Mutations in a minibinder against a Legionella antitoxin-domain protein

The target was the antitoxin Xre/MbcA/ParS-like toxin-binding domain-containing protein from Legionella.

Target sequence: MLSNTNKLMNYFKDPIKEIEIIRKGINPDLIESFLNDQSFVVKDVLSRLKITTSTYFAKKKDHKLLDSGSTEKFLRLISVVKNAEEILGSQEGKNWLYKKIPSLGDQIPMDLLDTEAGHRLVDQALLQIKYGIYN

Starting binder sequence: GLRRQAREALEERDEAAIYREVAKRRIAEDEAELARLRAQGGPEVARAIRVVEYNLKMGRLSLRHNQELYRMATERRRELLEEIARQ

A model of the two together, with the target as the first chain:
């Protein structure tokens, strides 16, 4: 039986499946299982991703799937969390996501994930660490 | 199967070795740059020093992580090859 984290990771292995889940929407319970396993506070994540709390919990209460925009934001978060873990290790990857980062103009990576542009900046910062890329 | 798993472990080991060496190079470069900036001194290099210190910390974390991944993949491959040899 696959853990909820393993189920989520399967969506990233196949771009067609990723597109399908974005269009269909993801189950809030699956997201919360991932966040809890990674020791994130759900309401904090919702606030940083600019996902309306009342709308989110209404979907959860009614056993409905999230809209495509919210789903995509969560998939970006999951990708960034796993990338940071891969590059820096579990604890330090999470710590990095919440610290002011000099190469990001002293911005906090978690605060940049509400937009695709911010997500690209965070990914680039992680790639610089991974590959030793300097300007 | 066991042969596929052994190939995957080898690939994981080789990938970790690449990033381990990247991290070593980055650390050496950052240490040299930090020494240069500190010798220059003054407020005009203060932010550059903070950035290099951050990069150096990140490189050391990456080095430690990839050293661990290399060791684990090496041991896993060795165990799989021994199991294949017993068949």
């Amino acid at each position: 039986m696959l853990s909820n984290t393993n189920k989520l990771m399967n969506y990233f292995k196949d771009p067609i499946k990723e597109i399908e889940i974005i269009r269909k929407g993801i189950n809030p319970d699956l997201i919360e299982s991932f966040l809890n396993d990674q020791s994130f506070v759900v309401k904090d994540v919702l606030s940083r991703l600019k996902i309306t709390t009342s709308t989110y919990f209404a979907k959860k209460k009614d056993h409905k799937l999230l809209d495509s925009g919210s789903t995509e934001k969560f998939l970006r978060l999951i990708s960034v969390v796993k990338n940071a873990e891969e590059i820096l290790g579990s604890q330090e990857g999470k710590n990095w996501l919440y610290k002011k980062i000099p190469s990001l103009g002293d911005q906090i990576p978690m605060d940049l994930l509400d937009t695709e542009a911010g997500h690209r900046l965070v990914d680039q910062a992680l790639l610089q660490i991974k590959y030793g890329i300097y300007n | 199967g066991l042969r596929r798993q052994a190939r995957e472990a080898l690939e994981e080991r080789d990938e970790a070795a690449i990033y381990r060496e990247v991290a070593k190079r980055r650390i050496a470069e950052d240490e040299a740059e930090l020494a240069r900036l500190r010798a220059q001194g003054g407020p005009e290099v203060a932010r550059a020093i903070r950035v290099v210190e951050y990069n150096l910390k990140m490189g050391r974390l990456s080095l430690r992580h990839n050293q661990e991944l290399y060791r684990m993949a090496t041991e896993r491959r060795r165990e799989l090859l021994e199991e294949i040899a017993r068949q």

Every structure and binding outcome described here was predicted by computation, and none was measured.

1. Methionine in place of Tyr54, on the binder's second helix, was expected to reduce affinity relative to the starting design, which served as the parent. The tyrosine had hydrogen-bonded to the target's Trp96 and rested against Trp96, Ile101 and Pro102. The mutant could not be placed reliably on the target. Methionine is hydrophobic but has neither a ring nor a hydroxyl, and their loss probably mattered.

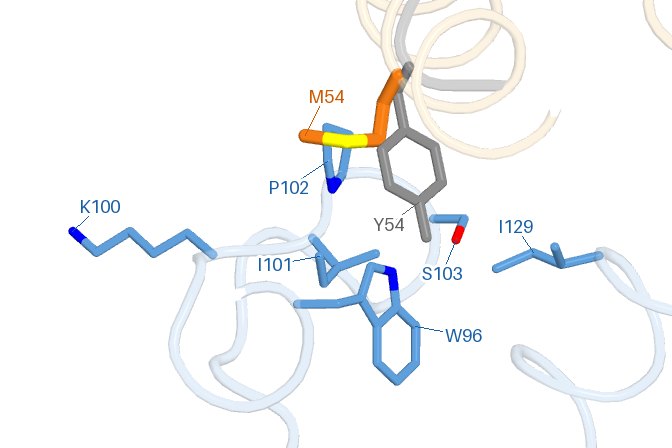
Methionine (orange) in place of Tyr54 (gray), with target residues in blue, including Trp96, Ile101 and Pro102. In every panel, a dashed line is a polar contact in that particular model; the discussion ignores those that don't recur across predictions.

2. With lysine in place of Arg26, on the first helix, predicted affinity was essentially unchanged. Arginine had hydrogen-bonded to the backbone of the target's Gln128 and lain against Gly132 and Tyr134. Lysine kept that packing and bonded to Tyr134 instead, so one long, positive side chain could apparently stand in for another. The parent was retained.

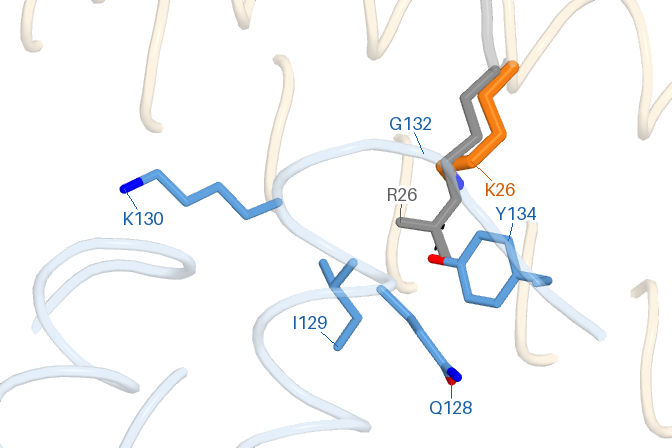
Lysine in place of Arg26, near the target's Gln128, Gly132 and Tyr134.

3. Leucine in place of Tyr54 was expected to reduce affinity greatly. No dependable arrangement of the complex emerged. Like methionine, leucine cannot reproduce the hydroxyl's bond to the target's Trp96 or lay a flat ring against Pro102, which suggested that hydrophobicity alone was insufficient here.

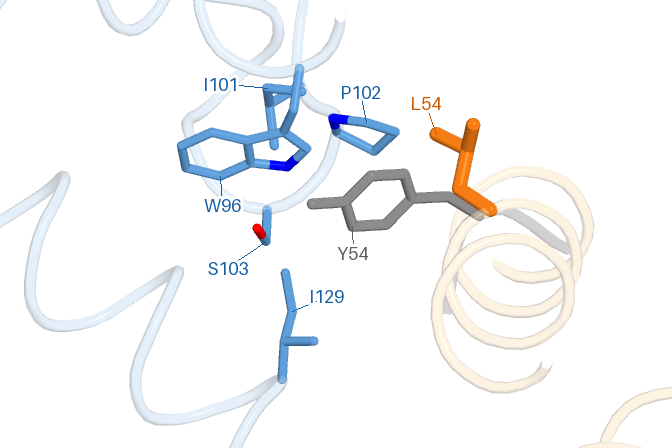
Leucine in place of Tyr54, overlaid on the parent's pose beside the target's Trp96, Ile101 and Pro102.

4. Tryptophan in place of Ser62, on the second helix, reduced predicted affinity. The serine had only grazed the target's Ile87, and the mutant's position on the target was uncertain. A lightly engaged residue does not always mark an empty pocket, and the bulky indole may have lacked room.

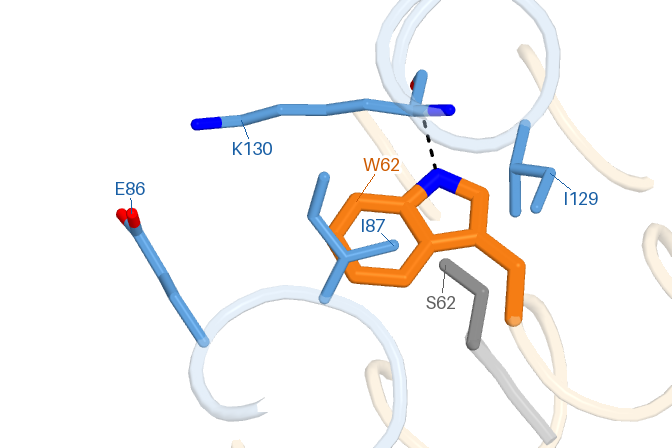
Tryptophan in place of Ser62, near the target's Glu86, Ile87, Ile129 and Lys130.

5. Glutamine in place of Tyr19, valine in place of Lys57 and glutamine in place of Met58 were together expected to reduce affinity sharply. In the parent, Tyr19 on the first helix had leaned on the target's Lys130 and Tyr131. On the second helix, Lys57 had sat near the target's like-charged Lys99, and Met58 had covered its Leu88 and Ile129. The mutant had no trustworthy binding mode. Lost nonpolar packing plausibly outweighed any relief of repulsion, although the mutations could not be judged separately.

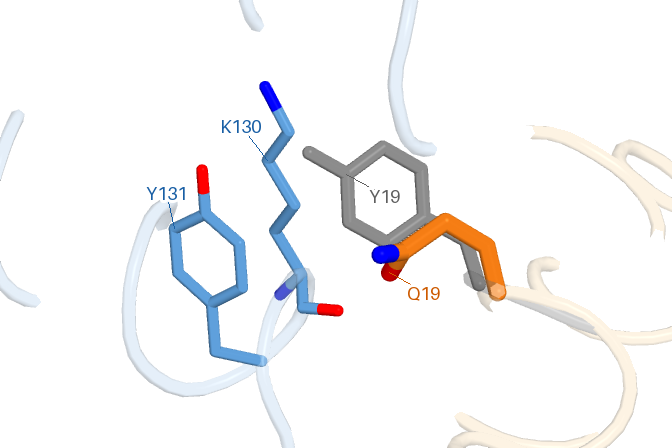
Glutamine in place of Tyr19, overlaid on the parent's pose beside the target's Lys130 and Tyr131.

6. A large reduction in predicted affinity came with glutamate in place of Met58. The methionine's contacts with the target's Leu88 and Ile129 had been hydrophobic, and the mutant did not settle into a clear complex. Burying a carboxylate among such residues strips it of water without offering a countercharge, a likely reason for the loss.

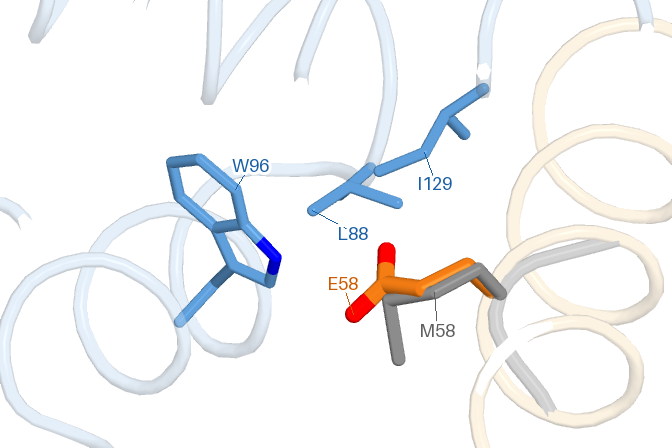
Glutamate in place of Met58, overlaid on the parent's pose beside the target's Leu88, Trp96 and Ile129.

7. A mutant with leucine in place of Arg26, phenylalanine in place of Met58 and glutamate in place of His65 was expected to have much lower affinity. His65, on the second helix, had hydrogen-bonded to the backbone of the target's Glu86 and touched Gly89. Neither leucine nor a charged glutamate side chain can donate a hydrogen bond, so the backbone bonds made by Arg26 and His65 were probably lost, and phenylalanine may have crowded position 58. Without a reliable model, these effects could not be told apart.

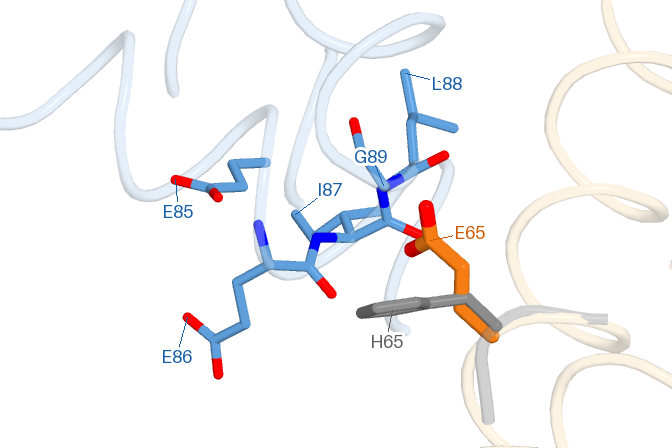
Glutamate in place of His65, overlaid on the parent's pose beside target residues Glu85 to Gly89.

8. Histidine in place of Asp30, on the first helix, was expected to leave affinity about the same. The aspartate's hydrogen bond to the target's Tyr134 gave way to a glancing contact. Elsewhere, the binder's Lys57 gained a salt bridge to target Glu92, its Leu61 met target Leu88, and its Ser62 bonded to the backbone of target Ile129. The binder's Glu15 no longer sat near target Glu86, but its Tyr19 and Val22 lost their packing against target Lys130 and Tyr131, respectively. Gains and losses seemed to cancel, and the mutation was not kept.

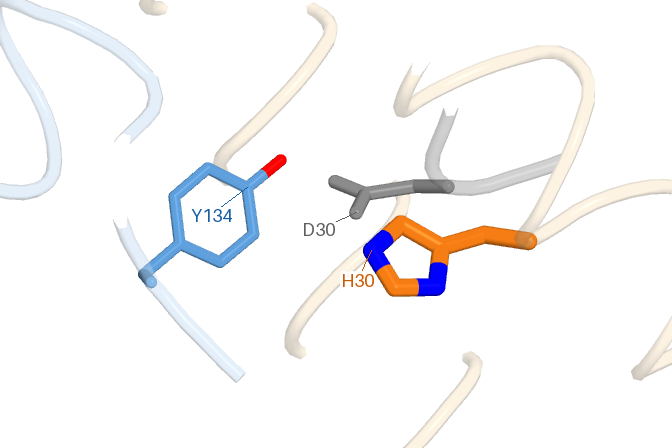
Histidine in place of Asp30, near the target's Tyr134.

9. Arginine in place of Leu61, on the second helix, strongly reduced predicted affinity. Leucine had lain against the target's Glu92. Although arginine could in principle pair with that glutamate, the prediction yielded no credible complex. The position may have needed a compact nonpolar side chain, but the contacts alone did not explain the result.

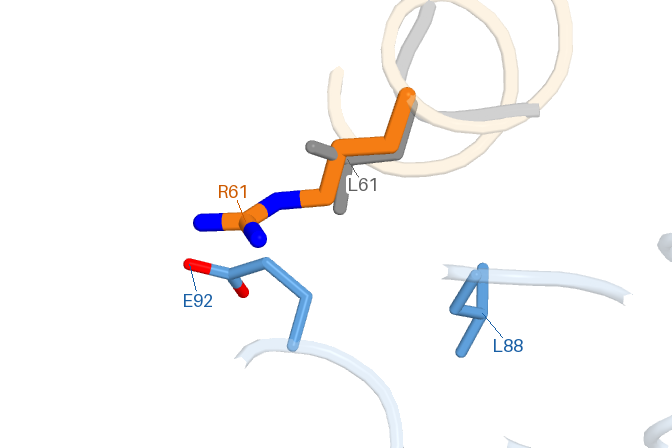
Arginine in place of Leu61, overlaid on the parent's pose beside the target's Leu88 and Glu92.

10. Valine in place of Met58 was expected to enhance affinity. Where methionine had reached the target's Leu88 and Ile129, valine met Ile129 and Tyr134. Unlike glutamate, it kept the position hydrophobic, and its shorter, less flexible side chain may have let the helix seat more snugly. This mutant became the parent.

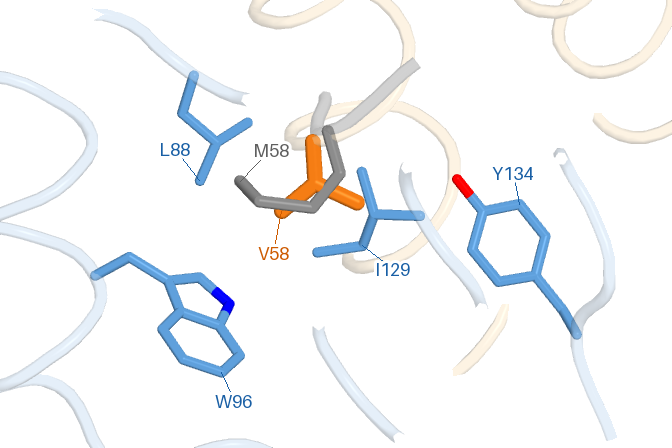
Valine in place of Met58, near the target's Leu88, Trp96, Ile129 and Tyr134.

11. Phenylalanine in place of Tyr19, serine in place of Arg26 and methionine in place of Val58 brought a steep fall in expected affinity. In the new parent, Arg26 had bonded to the backbone of the target's Gly132 and lain along Gly132 and Tyr134, probably beyond a serine's reach. The mutant also lacked the hydroxyl of Tyr19 and undid the favorable valine. Its placement was unresolved, and no single mutation could be blamed for the whole loss.

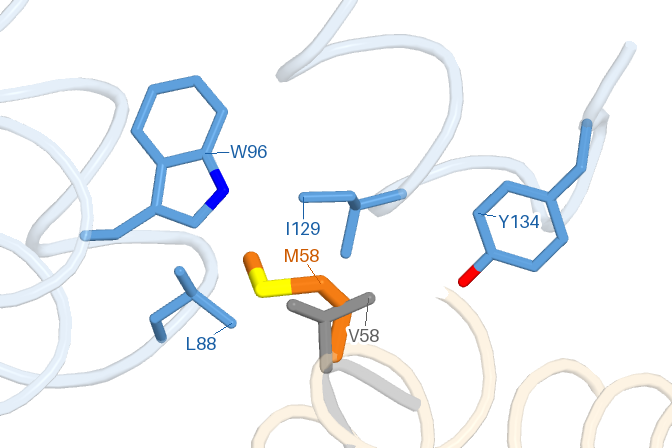
Methionine in place of Val58, overlaid on the parent's pose beside the target's Leu88, Ile129 and Tyr134.

12. Combining glutamine in place of Tyr19, phenylalanine in place of Asn55 and methionine in place of Val58 was expected to reduce affinity severely. Asn55, on the second helix, had shared the target's Tyr134 with Val58, so enlarging both may have overfilled that space. Removing the ring that had rested on the target's Lys130 and Tyr131 could also have contributed. The modelled complex was too uncertain to decide.

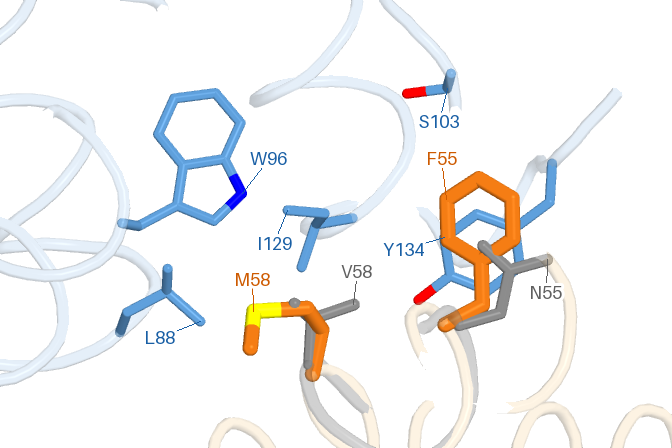
Phenylalanine in place of Asn55 and methionine in place of Val58, overlaid on the parent's pose beside the target's Trp96, Ile129 and Tyr134.

13. With phenylalanine in place of His65, predicted affinity dropped far below the parent's. The histidine had hydrogen-bonded to the backbone of the target's Glu85 and Glu86 while nestling against Ile87, Leu88 and Gly89. The mutant found no well-defined position. Phenylalanine offers a ring without nitrogens, which pointed to those hydrogen bonds as important.

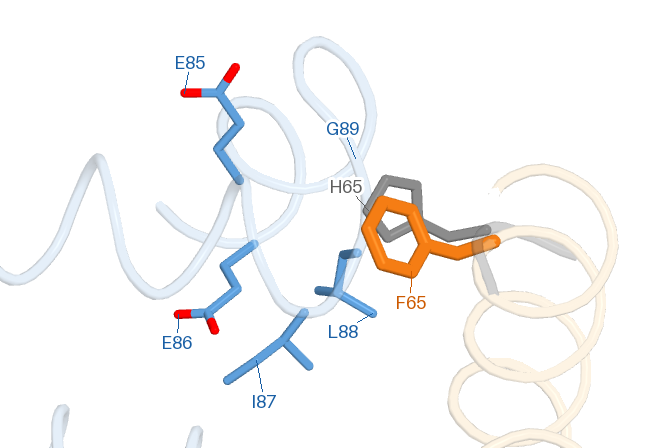
Phenylalanine in place of His65, overlaid on the parent's pose beside target residues Glu85 to Gly89.

14. Leucine in place of Tyr54, now in the parent carrying Val58, was again expected to reduce affinity greatly. The tyrosine had still bonded to the target's Trp96 and covered Ile101 and Pro102, and without it the binder could not be positioned with confidence. The gain at position 58 evidently had not made it dispensable.

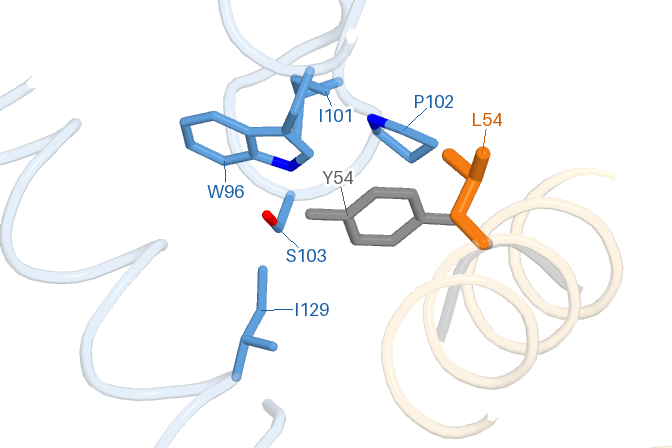
Leucine in place of Tyr54, overlaid on the parent's pose beside the target's Trp96, Ile101 and Pro102.

15. Glutamate in place of Lys57 enhanced predicted affinity. Lysine had held a positive charge close to the target's Lys99, whereas glutamate formed a salt bridge with it. Turning repulsion into attraction was the likely cause. The mutant, carrying both Glu57 and Val58, became the parent.

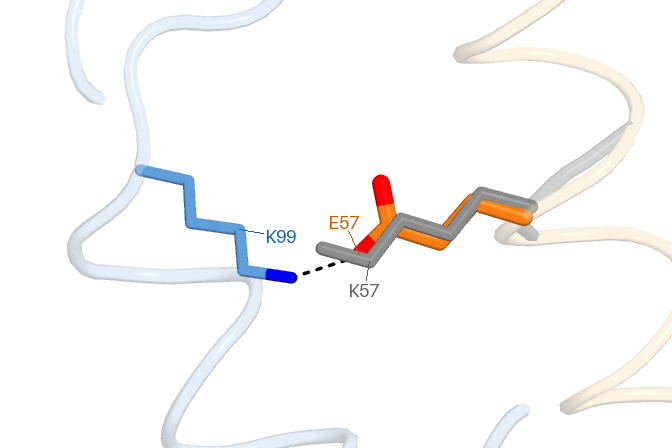
Glutamate in place of Lys57, near the target's Lys99.

16. Phenylalanine in place of Tyr19, isoleucine in place of Asn55 and leucine in place of Val58 were expected to reduce affinity by a wide margin. Tyr19 had contacted the target's Lys130 and Tyr131, Asn55 its Tyr134, and Val58 its Ile129. All the replacements were hydrophobic, yet no convincing complex resulted. Poor fit at positions 55 and 58 was one possibility, and the missing tyrosine hydroxyl another.

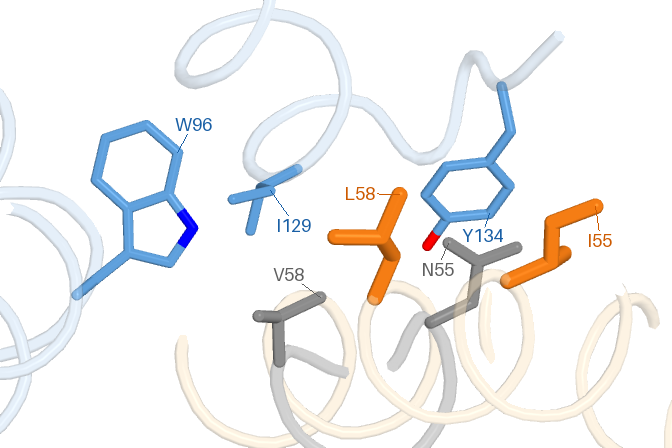
Leucine in place of Val58 and isoleucine in place of Asn55, near the target's Trp96, Ile129 and Tyr134.

17. For leucine in place of Glu15, glutamate in place of Arg26 and glutamate in place of Arg64, the prediction was a large reduction in affinity. Glu15, on the first helix, had sat near the target's like-charged Glu86, while Arg64, on the second, had made no lasting contact. Arg26 had rested against the target's Gly132, near the end of that chain, making its charge reversal a plausible cause. That mutation was not tried alone, however, and the mutant's geometry remained undetermined.

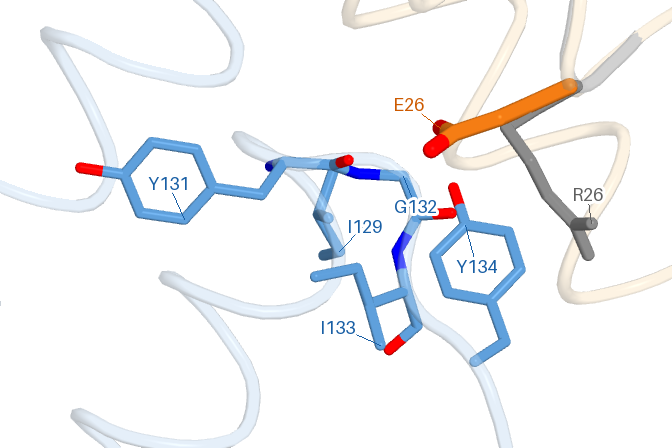
Glutamate in place of Arg26, overlaid on the parent's pose beside the target's Gly132, Ile133 and Tyr134.

18. Tyrosine in place of Arg50, phenylalanine in place of Gly59 and threonine in place of Arg64, all on the second helix, were expected to enhance affinity. Position 50 gave up a salt bridge with the target's Asp106 and only brushed Lys100, Pro102 and Asp106. Gly59 had scarcely reached the target's Tyr134, whereas phenylalanine pressed against its Ile129 and Gly132. Position 64 still had no steady partner. Elsewhere, the binder's Arg26 gained a hydrogen bond to the backbone of target Ile133, and its Glu29 gained one to target Tyr134. The new ring may have filled a gap, but the gain belonged to the mutations as a set, and all were kept.

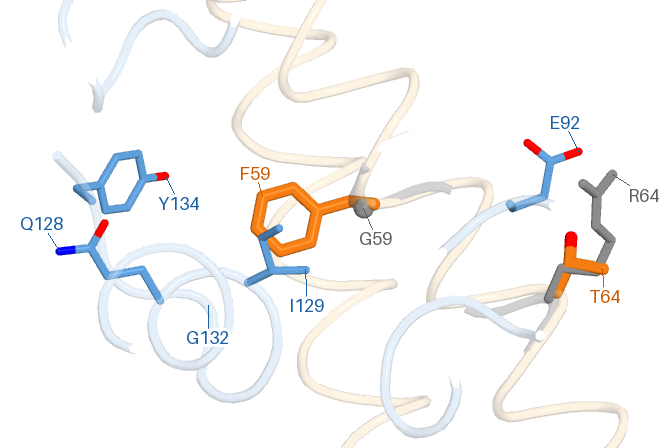
Phenylalanine in place of Gly59 and threonine in place of Arg64, with the target's Glu92, Ile129, Gly132 and Tyr134.

This last mutant was the best design overall, with predicted affinity far above that of the starting binder. It carried Tyr50, Glu57, Val58, Phe59 and Thr64, and its interface was modelled with confidence.

Final binder sequence: GLRRQAREALEERDEAAIYREVAKRRIAEDEAELARLRAQGGPEVARAIYVVEYNLEVFRLSLTHNQELYRMATERRRELLEEIARQ

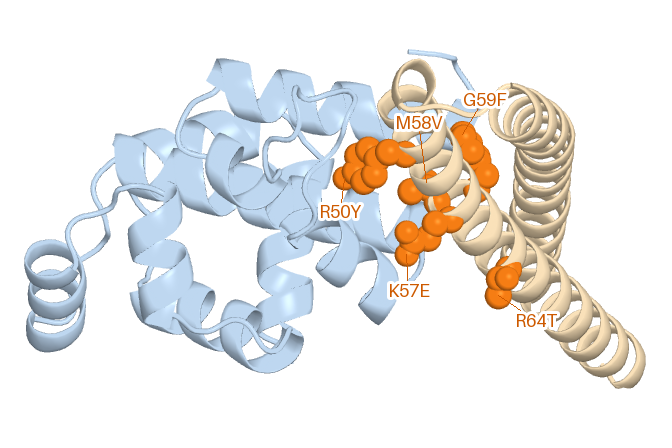
The final complex, with the target pale blue, the binder pale orange and side chains that differ from the start as orange spheres.

On the binder's second helix, the predictions favored rings that could also form hydrogen bonds: Tyr54 against the target's Trp96, Ile101 and Pro102, and His65 against the backbone of its Glu85 and Glu86. Between them, they favored a compact hydrophobic residue at 58 facing target Ile129, leucine at 61 beside target Glu92, and an acid at 57 opposite target Lys99. Phenylalanine at 59 was supported only in combination. The binder's Arg47, never varied, paired with target Asp106.

On the first helix, the favored designs kept a long, positive side chain at 26 along the target's Gly132 to Tyr134, flanked by hydrogen bonds from the binder's Arg25 and Glu29. Its Tyr19 and Val22 covered target Tyr131, though neither was tested alone.

The predictions argued against aliphatic replacements for Tyr54, phenylalanine at 65, an acid at 58, arginine at 61, tryptophan at 62 and a positive charge facing target Lys99. Combinations that replaced Tyr19, enlarged Asn55 or removed the positive charge at 26 were also disfavored, although each mutation's share remained unknown.